# Designing a minibinder against intraflagellar transport protein 81

The target, an intraflagellar transport protein 81 homolog (isoform X1) from Aculeata: MSENVKFIVTEINKLLGRNYSIIGFNILNTEDLLQILCSVLMKIQQQDSDTDIKLNSPEENSIYVLTALRILNYQSDVDPILFRQGLVRGEVEIIHPILKWLLMHIDTVQKRTYLSQFLVKVRYQSFFTT

The starting 86-residue minibinder: NFYDIYLRPKKGRSIVEIIAKALSSPYSLSARRLGPNRYLVSLTADDGEFELEAIVEEEEESVESEEEGAERAMAVLAEYLRSFLQ

Modelled complex:
């Protein structure tokens, strides 16, 4: 628990140029946590719009996160409905594992995101299109 | 049916941002045939703030009309985008 938070805070401070203490990070509210996750994802994609994140609703921010995680092939043991609800609500149990995964694999995640900027190929099985 | 979808983001936005915005904001689709199984589908935000080009290619060849194929290609892209919410 505390070891994971120390890692997350250390890497977030490096990536986003922030100066969170462990205590300061632990008292962040749920909306702030979701916004931080959005900022990490935007930084990985070399985007610079913190303004959009703060103006978006939690629902809009959660859609952004879901989209990014789908492209990055993030795997979760949590039921998809509960995962989406926890993401919108900014639940620590949903957000901290995502942050840890992104930051632990930052080099691979950055390469995959960079490659997706040019052309993305998806094999899709359509159901109910008729 | 299986489709290969090739996505190219436009207007300097990442594919993640464009898909997320398309799930949150109104947009229009148009399509034109590039070949028997291939359609270029253009997604344009109603406010002009984002664009996406997609090539939608059906794995099996079809003899349907250009209009029918274009409608199917647009529907497949819309279905794919909505799958991000599931």
């Amino acid at each position: 628990m505390s070891e994971n938070v120390k890692f997350i805070v250390t890497e977030i401070n490096k990536l986003l140029g922030r100066n969170y203490s462990i205590i300061g990070f632990n008292i962040l509210n749920t909306e702030d946590l979701l916004q931080i996750l959005c900022s990490v994802l935007m930084k990985i994609q070399q985007q610079d719009s913190d303004t959009d994140i703060k103006l978006n609703s939690p629902e809009e921010n959660s859609i952004y996160v879901l989209t990014a995680l789908r492209i990055l092939n993030y795997q979760s043991d949590v039921d998809p409905i509960l995962f989406r609800q926890g993401l919108v609500r900014g639940e620590v149990e949903i957000i901290h594992p995502i942050l840890k995964w992104l930051l632990m694999h930052i080099d691979t995640v950055q390469k995959r995101t960079y490659l997706s900027q040019f052309l993305v190929k998806v094999r899709y099985q359509s159901f109910f299109t008729t | 049916n299986f489709y290969d979808i090739y996505l190219r983001p436009k207007k300097g936005r990442s594919i993640v941002e464009i898909i997320a915005k398309a799930l949150s904001s109104p947009y229009s689709l148009s399509a034109r045939r590039l070949g028997p199984n291939r359609y270029l589908v253009s997604l344009t935000a109603d406010d002009g703030e984002f664009e996406l080009e997609a090539i939608v290619e059906e794995e099996e060849e079809s003899v349907e009309s250009e209009e029918e194929g274009a409608e199917r290609a647009m529907a497949v892209l819309a279905e794919y985008l909505r799958s991000f919410l599931q």

The site had two parts. The binder's first strand paired with the target strand spanning Val120 to Gln125, while its helices met a helical face bearing target Ile63, Tyr64, Thr67, Arg70 and Ile71.

Every structure and outcome here came from prediction, not laboratory measurement. Each trial modified the current lead, and only improvements were carried forward.

## Trial 1: p.Ser14Thr and p.Glu58Asp

Binder loop residue Ser14 hydrogen-bonded to target Gln45 and Gln47; Glu58, in the fourth strand, had no lasting contact. In silico, these changes left affinity about the same. Thr14 only grazed the glutamines and Asp58 stayed uninvolved, suggesting those hydrogen bonds were dispensable.

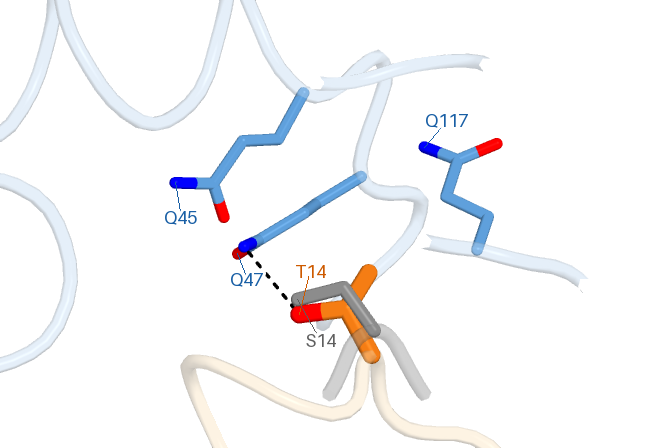
Binder p.Ser14Thr near target Gln45, Gln47 and Gln117, with the old side chain gray, the new orange and target residues blue. Dashes in these pictures mark polar contacts in a single prediction; the text follows the consensus of the predictions, so the two can differ.

## Trial 2: p.Leu85Gly

Near the binder's C-terminus, Leu85 lay against target Ile63 and Arg84, its backbone hydrogen-bonding to the arginine. The predicted binding outlook was negative. No reliable pose emerged; glycine probably both removed packing and loosened the end of the second helix.

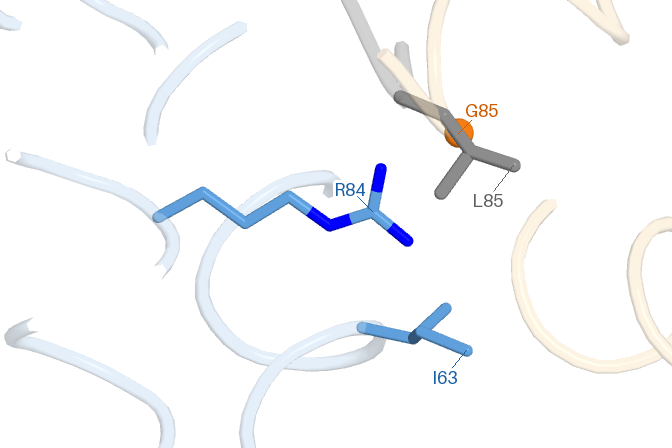
Binder p.Leu85Gly with target Ile63 and Arg84.

## Trial 3: p.Leu23Ile and p.Ser24Thr

In the binder's first helix, Leu23 rested on target Ile63, which Ser24 only brushed. Together, the changes were computed to be neutral. Both replacements kept those relationships, so another aliphatic side chain of equal size apparently sufficed at 23.

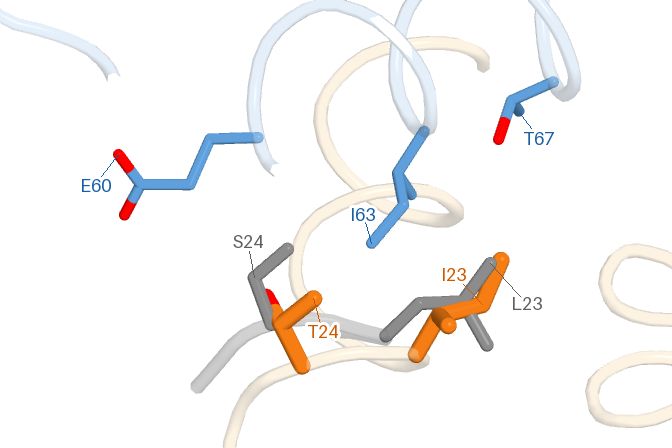
Binder p.Leu23Ile and p.Ser24Thr with target Glu60, Ile63 and Thr67.

## Trial 4: p.Glu79Gln

Binder Glu79, in the second helix, packed against and hydrogen-bonded to target Tyr124, Ser126 and Phe127, the last through its backbone. Modelled target engagement was comparable to the current lead's. Gln79 kept the Ser126 bond and lay against Tyr124 and Phe128, suggesting that the charge was unnecessary.

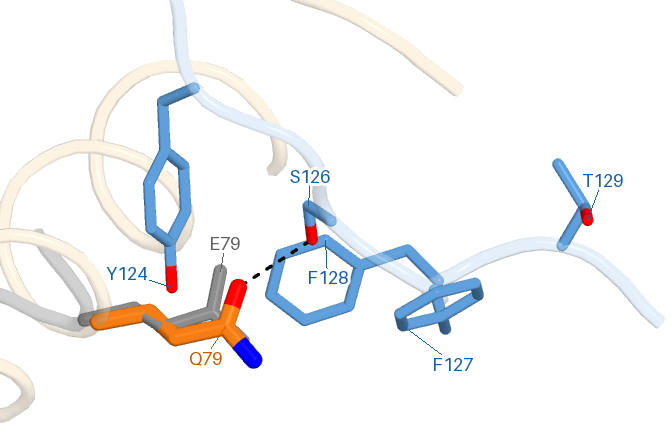
Binder p.Glu79Gln with target Tyr124, Ser126, Phe127 and Phe128.

## Trial 5: p.Asp4Asn and p.Val16Ile

Binder strand residue Asp4 touched target Lys121 and formed a salt bridge with Arg123. Val16, in the first helix, nestled among target Gln45, Tyr64, Thr67, Ala68 and Ile71. Following these changes, predicted binding was enhanced, and this became the current lead.

Asn4 kept Lys121 but lost the salt bridge, while Ile16 retained valine's neighbors. The extra carbon may have filled this largely nonpolar pocket better, although neither change was tested alone.

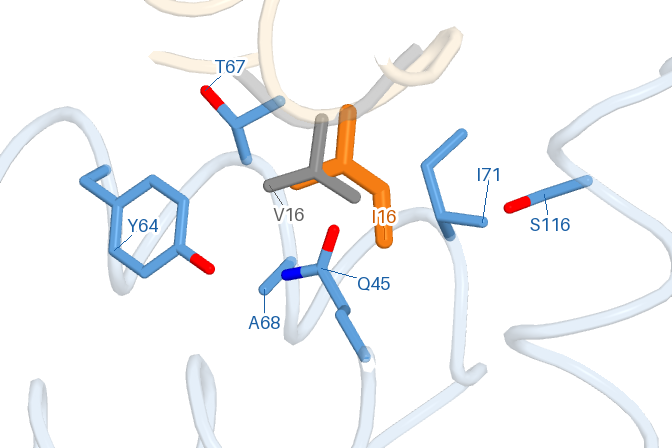
Binder p.Val16Ile with target Gln45, Tyr64, Thr67, Ala68 and Ile71.

## Trial 6: p.Ile15Ala and p.Leu23Ile

From the binder's first helix, Ile15 contacted target Val120 and Leu23 contacted Ile63. In silico, the pair lowered affinity, and no dependable pose was found. Since Ile23 had been tolerated in trial 3, the likelier cause was alanine being too short to cover Val120.

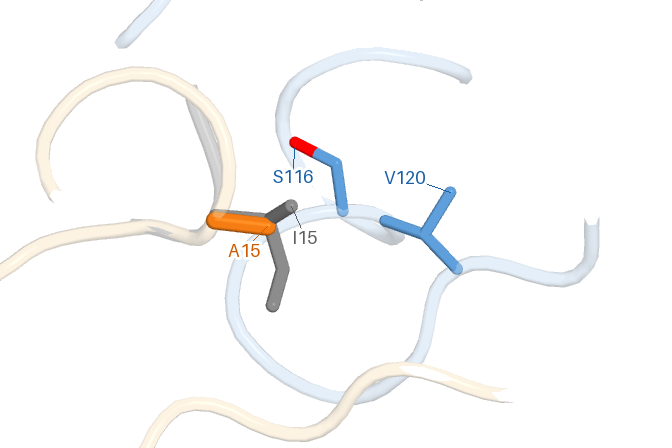
Binder p.Ile15Ala with target Ser116 and Val120.

## Trial 7: p.Tyr3Phe and p.Glu79Val

Binder Tyr3 paired its backbone with target Tyr124 and touched Ser126, while Glu79 hydrogen-bonded to the same stretch. The computed outlook for binding was unfavorable. Phe3 preserved tyrosine's contacts, but Val79 met only target Phe128. The lost polar contacts at 79 seemed the more plausible explanation.

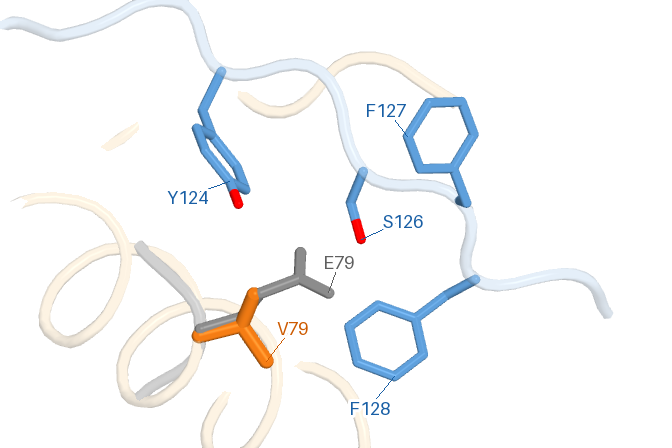
Binder p.Glu79Val with target Tyr124, Ser126, Phe127 and Phe128.

## Trial 8: p.Ser62Ile

Binder Ser62, in a loop, just reached the target's terminal Thr130. The prediction amounted to a neutral change. Ile62 found no persistent partner, so the added hydrophobic surface presumably had nothing to bury against.

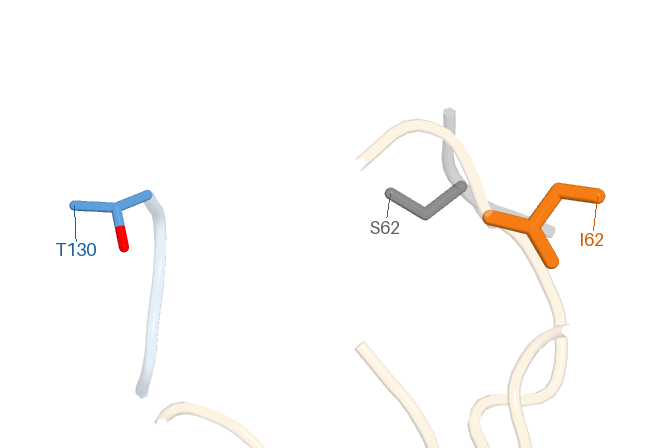
Binder p.Ser62Ile with target Thr130.

## Trial 9: p.Leu23Val and p.Phe84Leu

Binder Leu23 covered target Ile63, and Phe84, late in the second helix, lay across target Thr67, Arg70 and Ile71. Predicted engagement fell far below the current lead's. The complex could not be placed confidently. Shrinking both side chains may have left the helical face poorly covered, but their effects could not be separated.

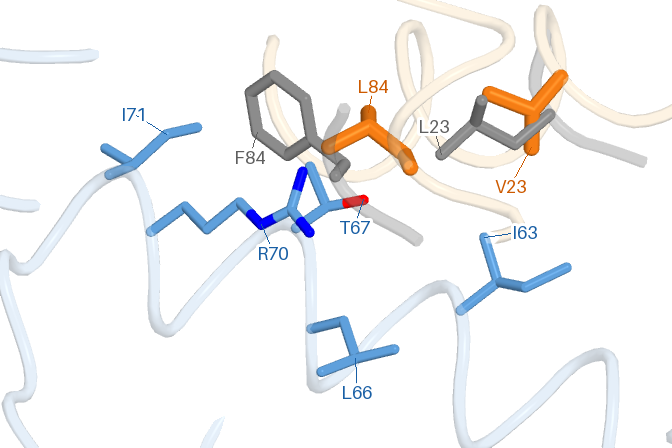
Binder p.Phe84Leu and p.Leu23Val with target Ile63, Thr67, Arg70 and Ile71.

## Trial 10: p.Arg13Ser and p.Phe84Asp

Binder loop residue Arg13 leaned on target Gln47, and Phe84 occupied its patch at Thr67, Arg70 and Ile71. After these changes, modelled binding was greatly reduced, with no trustworthy pose. Even with Arg70 nearby, aspartate was probably a poor substitute for a nonpolar ring, though losing Arg13 may have contributed.

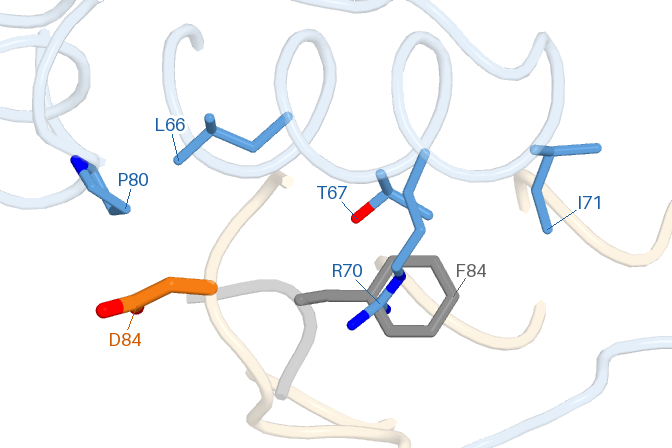
Binder p.Phe84Asp with target Thr67, Arg70 and Ile71.

## Trial 11: p.Ile16Leu

Binder Ile16 filled the pocket lined by target Gln45, Tyr64, Thr67, Ala68 and Ile71. In silico, this single change lowered affinity sharply, and no convincing pose remained. Leucine matches isoleucine in size but branches farther from the backbone, so the pocket apparently selected for the beta-branched shape that isoleucine and valine share.

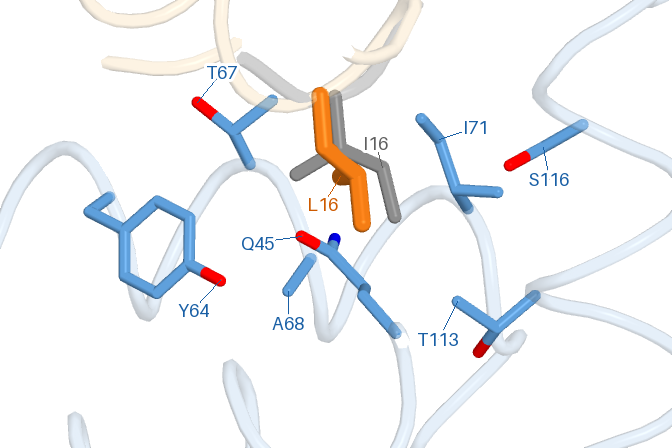
Binder p.Ile16Leu with target Gln45, Tyr64, Thr67, Ala68 and Ile71.

## Trial 12: p.Asn4Trp and p.Glu17Asp

Binder Asn4 touched target Lys121, while Glu17, in the first helix, had no consistent contact by this point. The predicted binding outlook was positive, and the pair entered the current lead.

Trp4 spread over target Leu119, Val120 and Lys121; Asp17 merely skimmed Gln47 and Tyr64. The strand pairing slid by two residues, putting binder Tyr3 opposite target Val122 instead of Tyr124. The broad indole plausibly supplied useful packing, though its contribution was not isolated.

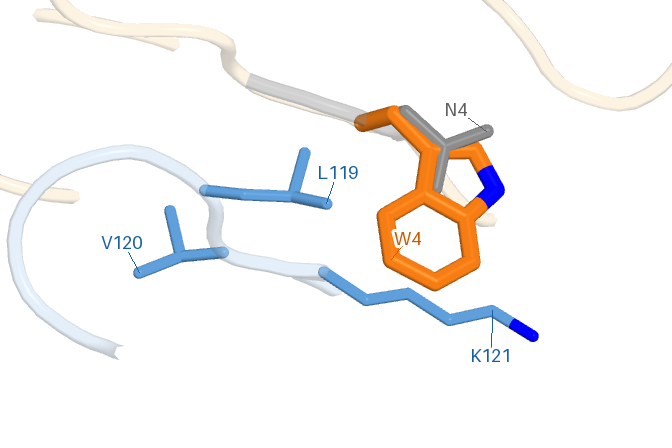
Binder p.Asn4Trp with target Leu119, Val120 and Lys121, the old binder overlaid on the new pose.

## Trial 13: p.Asn1Gln

The binder's N-terminal Asn1 made a backbone hydrogen bond with target Tyr124. Overall, the change was predicted to be neutral. Gln1 paired with target Ser126 and touched Thr129 as the strand slid back, suggesting that the two registers were similarly acceptable.

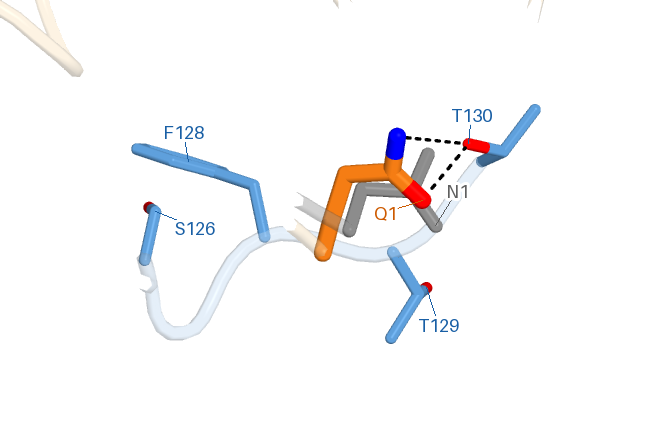
Binder p.Asn1Gln with target Ser126, Phe128 and Thr129, the old binder overlaid on the new pose.

## Trial 14: p.Leu23Gln and p.Ser24Glu

Binder Leu23 sat against target Ile63, with Ser24 at the fringe of that contact. Computed engagement was reduced relative to the current lead. Both replacements touched Ile63, but Glu24 came close to target Glu60, and some strand contacts disappeared. Charge repulsion, polar groups against a hydrophobic residue, or both could have been responsible.

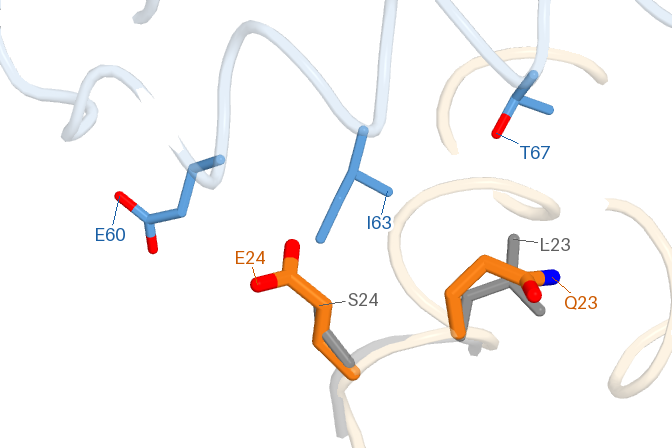
Binder p.Leu23Gln and p.Ser24Glu with target Glu60, Ile63 and Thr67.

## Trial 15: p.Trp4Asp and p.Ile16Thr

Binder Trp4 covered target Leu119 through Lys121, and Ile16 sat in the helical pocket. Following these changes, predicted binding was much weaker.

The strand returned to its starting register, with Asp4 again bridging to target Arg123. Thr16 hydrogen-bonded to target Gln45 but no longer reached Ile71. The polar bonds apparently could not replace the lost nonpolar packing, even with beta branching preserved at 16.

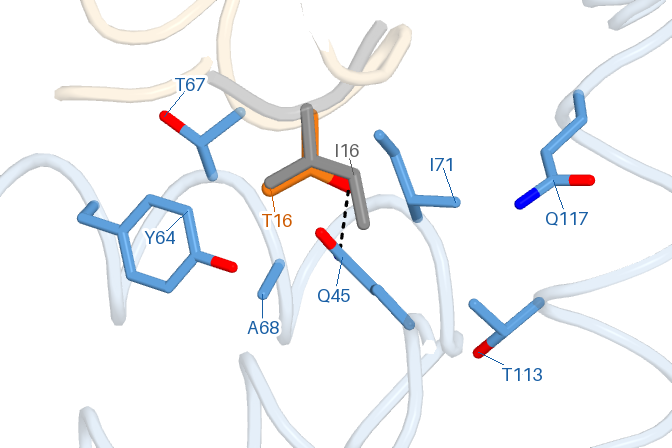
Binder p.Ile16Thr with target Gln45, Tyr64, Thr67, Ala68 and Ile71.

## Trial 16: p.Ile5Met

Binder Ile5 paired its backbone with target Val120 and contacted Val120 and Val122. In silico, methionine raised affinity, and this became the current lead.

The strand resumed its starting register, with Met5 bonding to the Val122 backbone and lying against Val122 and Tyr124. Trial 13 had restored that register without benefit, so the gain more likely came from the longer, flexible side chain fitting this hydrophobic surface.

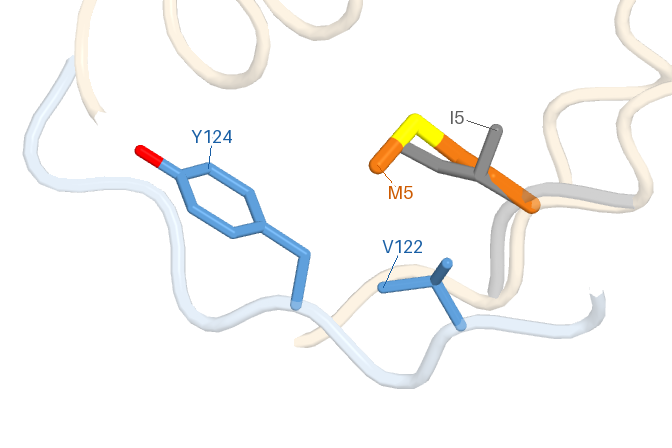
Binder p.Ile5Met with target Val122 and Tyr124, the old binder overlaid on the new pose.

## Trial 17: p.Val76Ala and p.Glu79Asn

In the binder's second helix, Val76 lightly touched target Tyr124 and Ser126. Glu79 contacted Tyr124 and Ser126 through Phe128, hydrogen-bonding to Ser126 and the Phe127 backbone. The modelled binding outlook was strongly negative.

Ala76 still grazed Tyr124, and Asn79 retained only Tyr124, through packing and a backbone hydrogen bond. Given that glutamine had been tolerated, asparagine was probably too short for the target loop, though trimming Val76 may also have mattered.

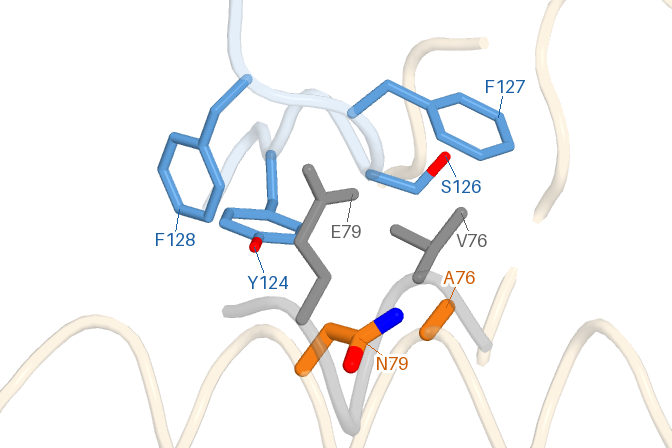
Binder p.Glu79Asn and p.Val76Ala with target Tyr124, Ser126, Phe127 and Phe128.

## Trial 18: p.Ala20Gly and p.Phe84Trp

Binder Ala20, in the first helix, fitted against target Tyr64 and Thr67, and Phe84 against Thr67, Arg70 and Ile71. The prediction was a major setback, without a credible pose. Glycine could have destabilized the helix, tryptophan could have crowded the patch, or both.

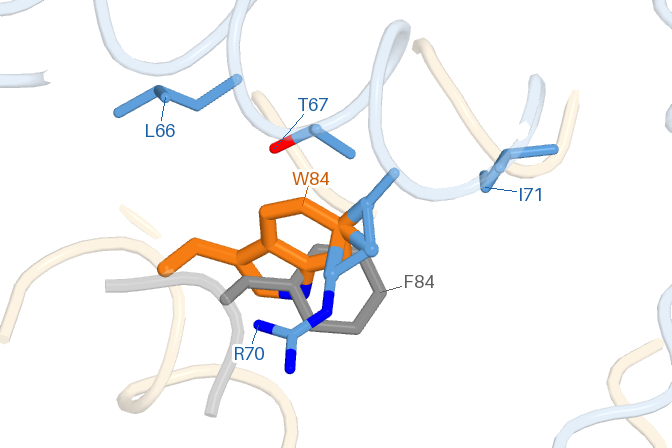
Binder p.Phe84Trp with target Leu66, Thr67, Arg70 and Ile71.

## Trial 19: p.Phe2Trp and p.Leu85Met

Binder strand residue Phe2 lay on target Arg123 and Gln125, while Leu85 packed against and hydrogen-bonded to target Arg84. Expected engagement dropped far below the current lead's.

The strand slipped again, placing Trp2 over target Lys121, Val122 and Arg123, and Met85 scarcely reached Arg84. The weakened helix-end contact may have hurt, but the contacts did not fully explain so large a loss.

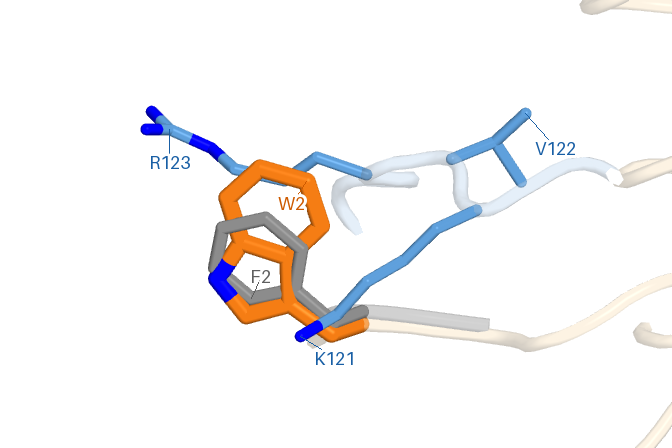
Binder p.Phe2Trp with target Lys121, Val122 and Arg123, the old binder overlaid on the new pose.

## The final design

The best design came from trial 16 and differed from the start by p.Asp4Trp, p.Ile5Met, p.Val16Ile and p.Glu17Asp. It was predicted to bind far better, with a confidently modelled interface.

Its sequence: NFYWMYLRPKKGRSIIDIIAKALSSPYSLSARRLGPNRYLVSLTADDGEFELEAIVEEEEESVESEEEGAERAMAVLAEYLRSFLQ

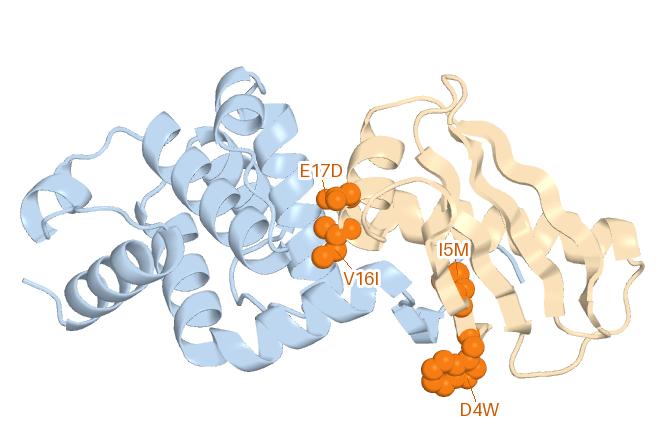
The final complex, with the target pale blue, the binder pale orange and side chains differing from the start as orange spheres.

## What this target wants

The predictions favored a binder strand whose residues 1, 3, 5 and 7 paired through the backbone with target Ser126, Tyr124, Val122 and Val120. Methionine suited binder position 5. Tryptophan at 4, finally lying over target Lys121 to Arg123, appeared preferable to a salt-bridging aspartate.

On the helical face, they favored close nonpolar fit: isoleucine at binder 16, leucine at 85, and leucine or isoleucine at 23. Binder Ile15, Ala20 and Phe84 also looked worth keeping, although each was replaced only alongside another change. Position 79 preferred a long polar side chain, glutamate or glutamine, able to reach target Ser126. Binder positions 1, 14, 58 and 62 tolerated the substitutions tried.

The predictions argued most directly against leucine at 16 and glycine at 85. Paired changes also cautioned against polar residues at 16, 23 or 84, short ones at 15 or 79, and an acid at 24 beside target Glu60.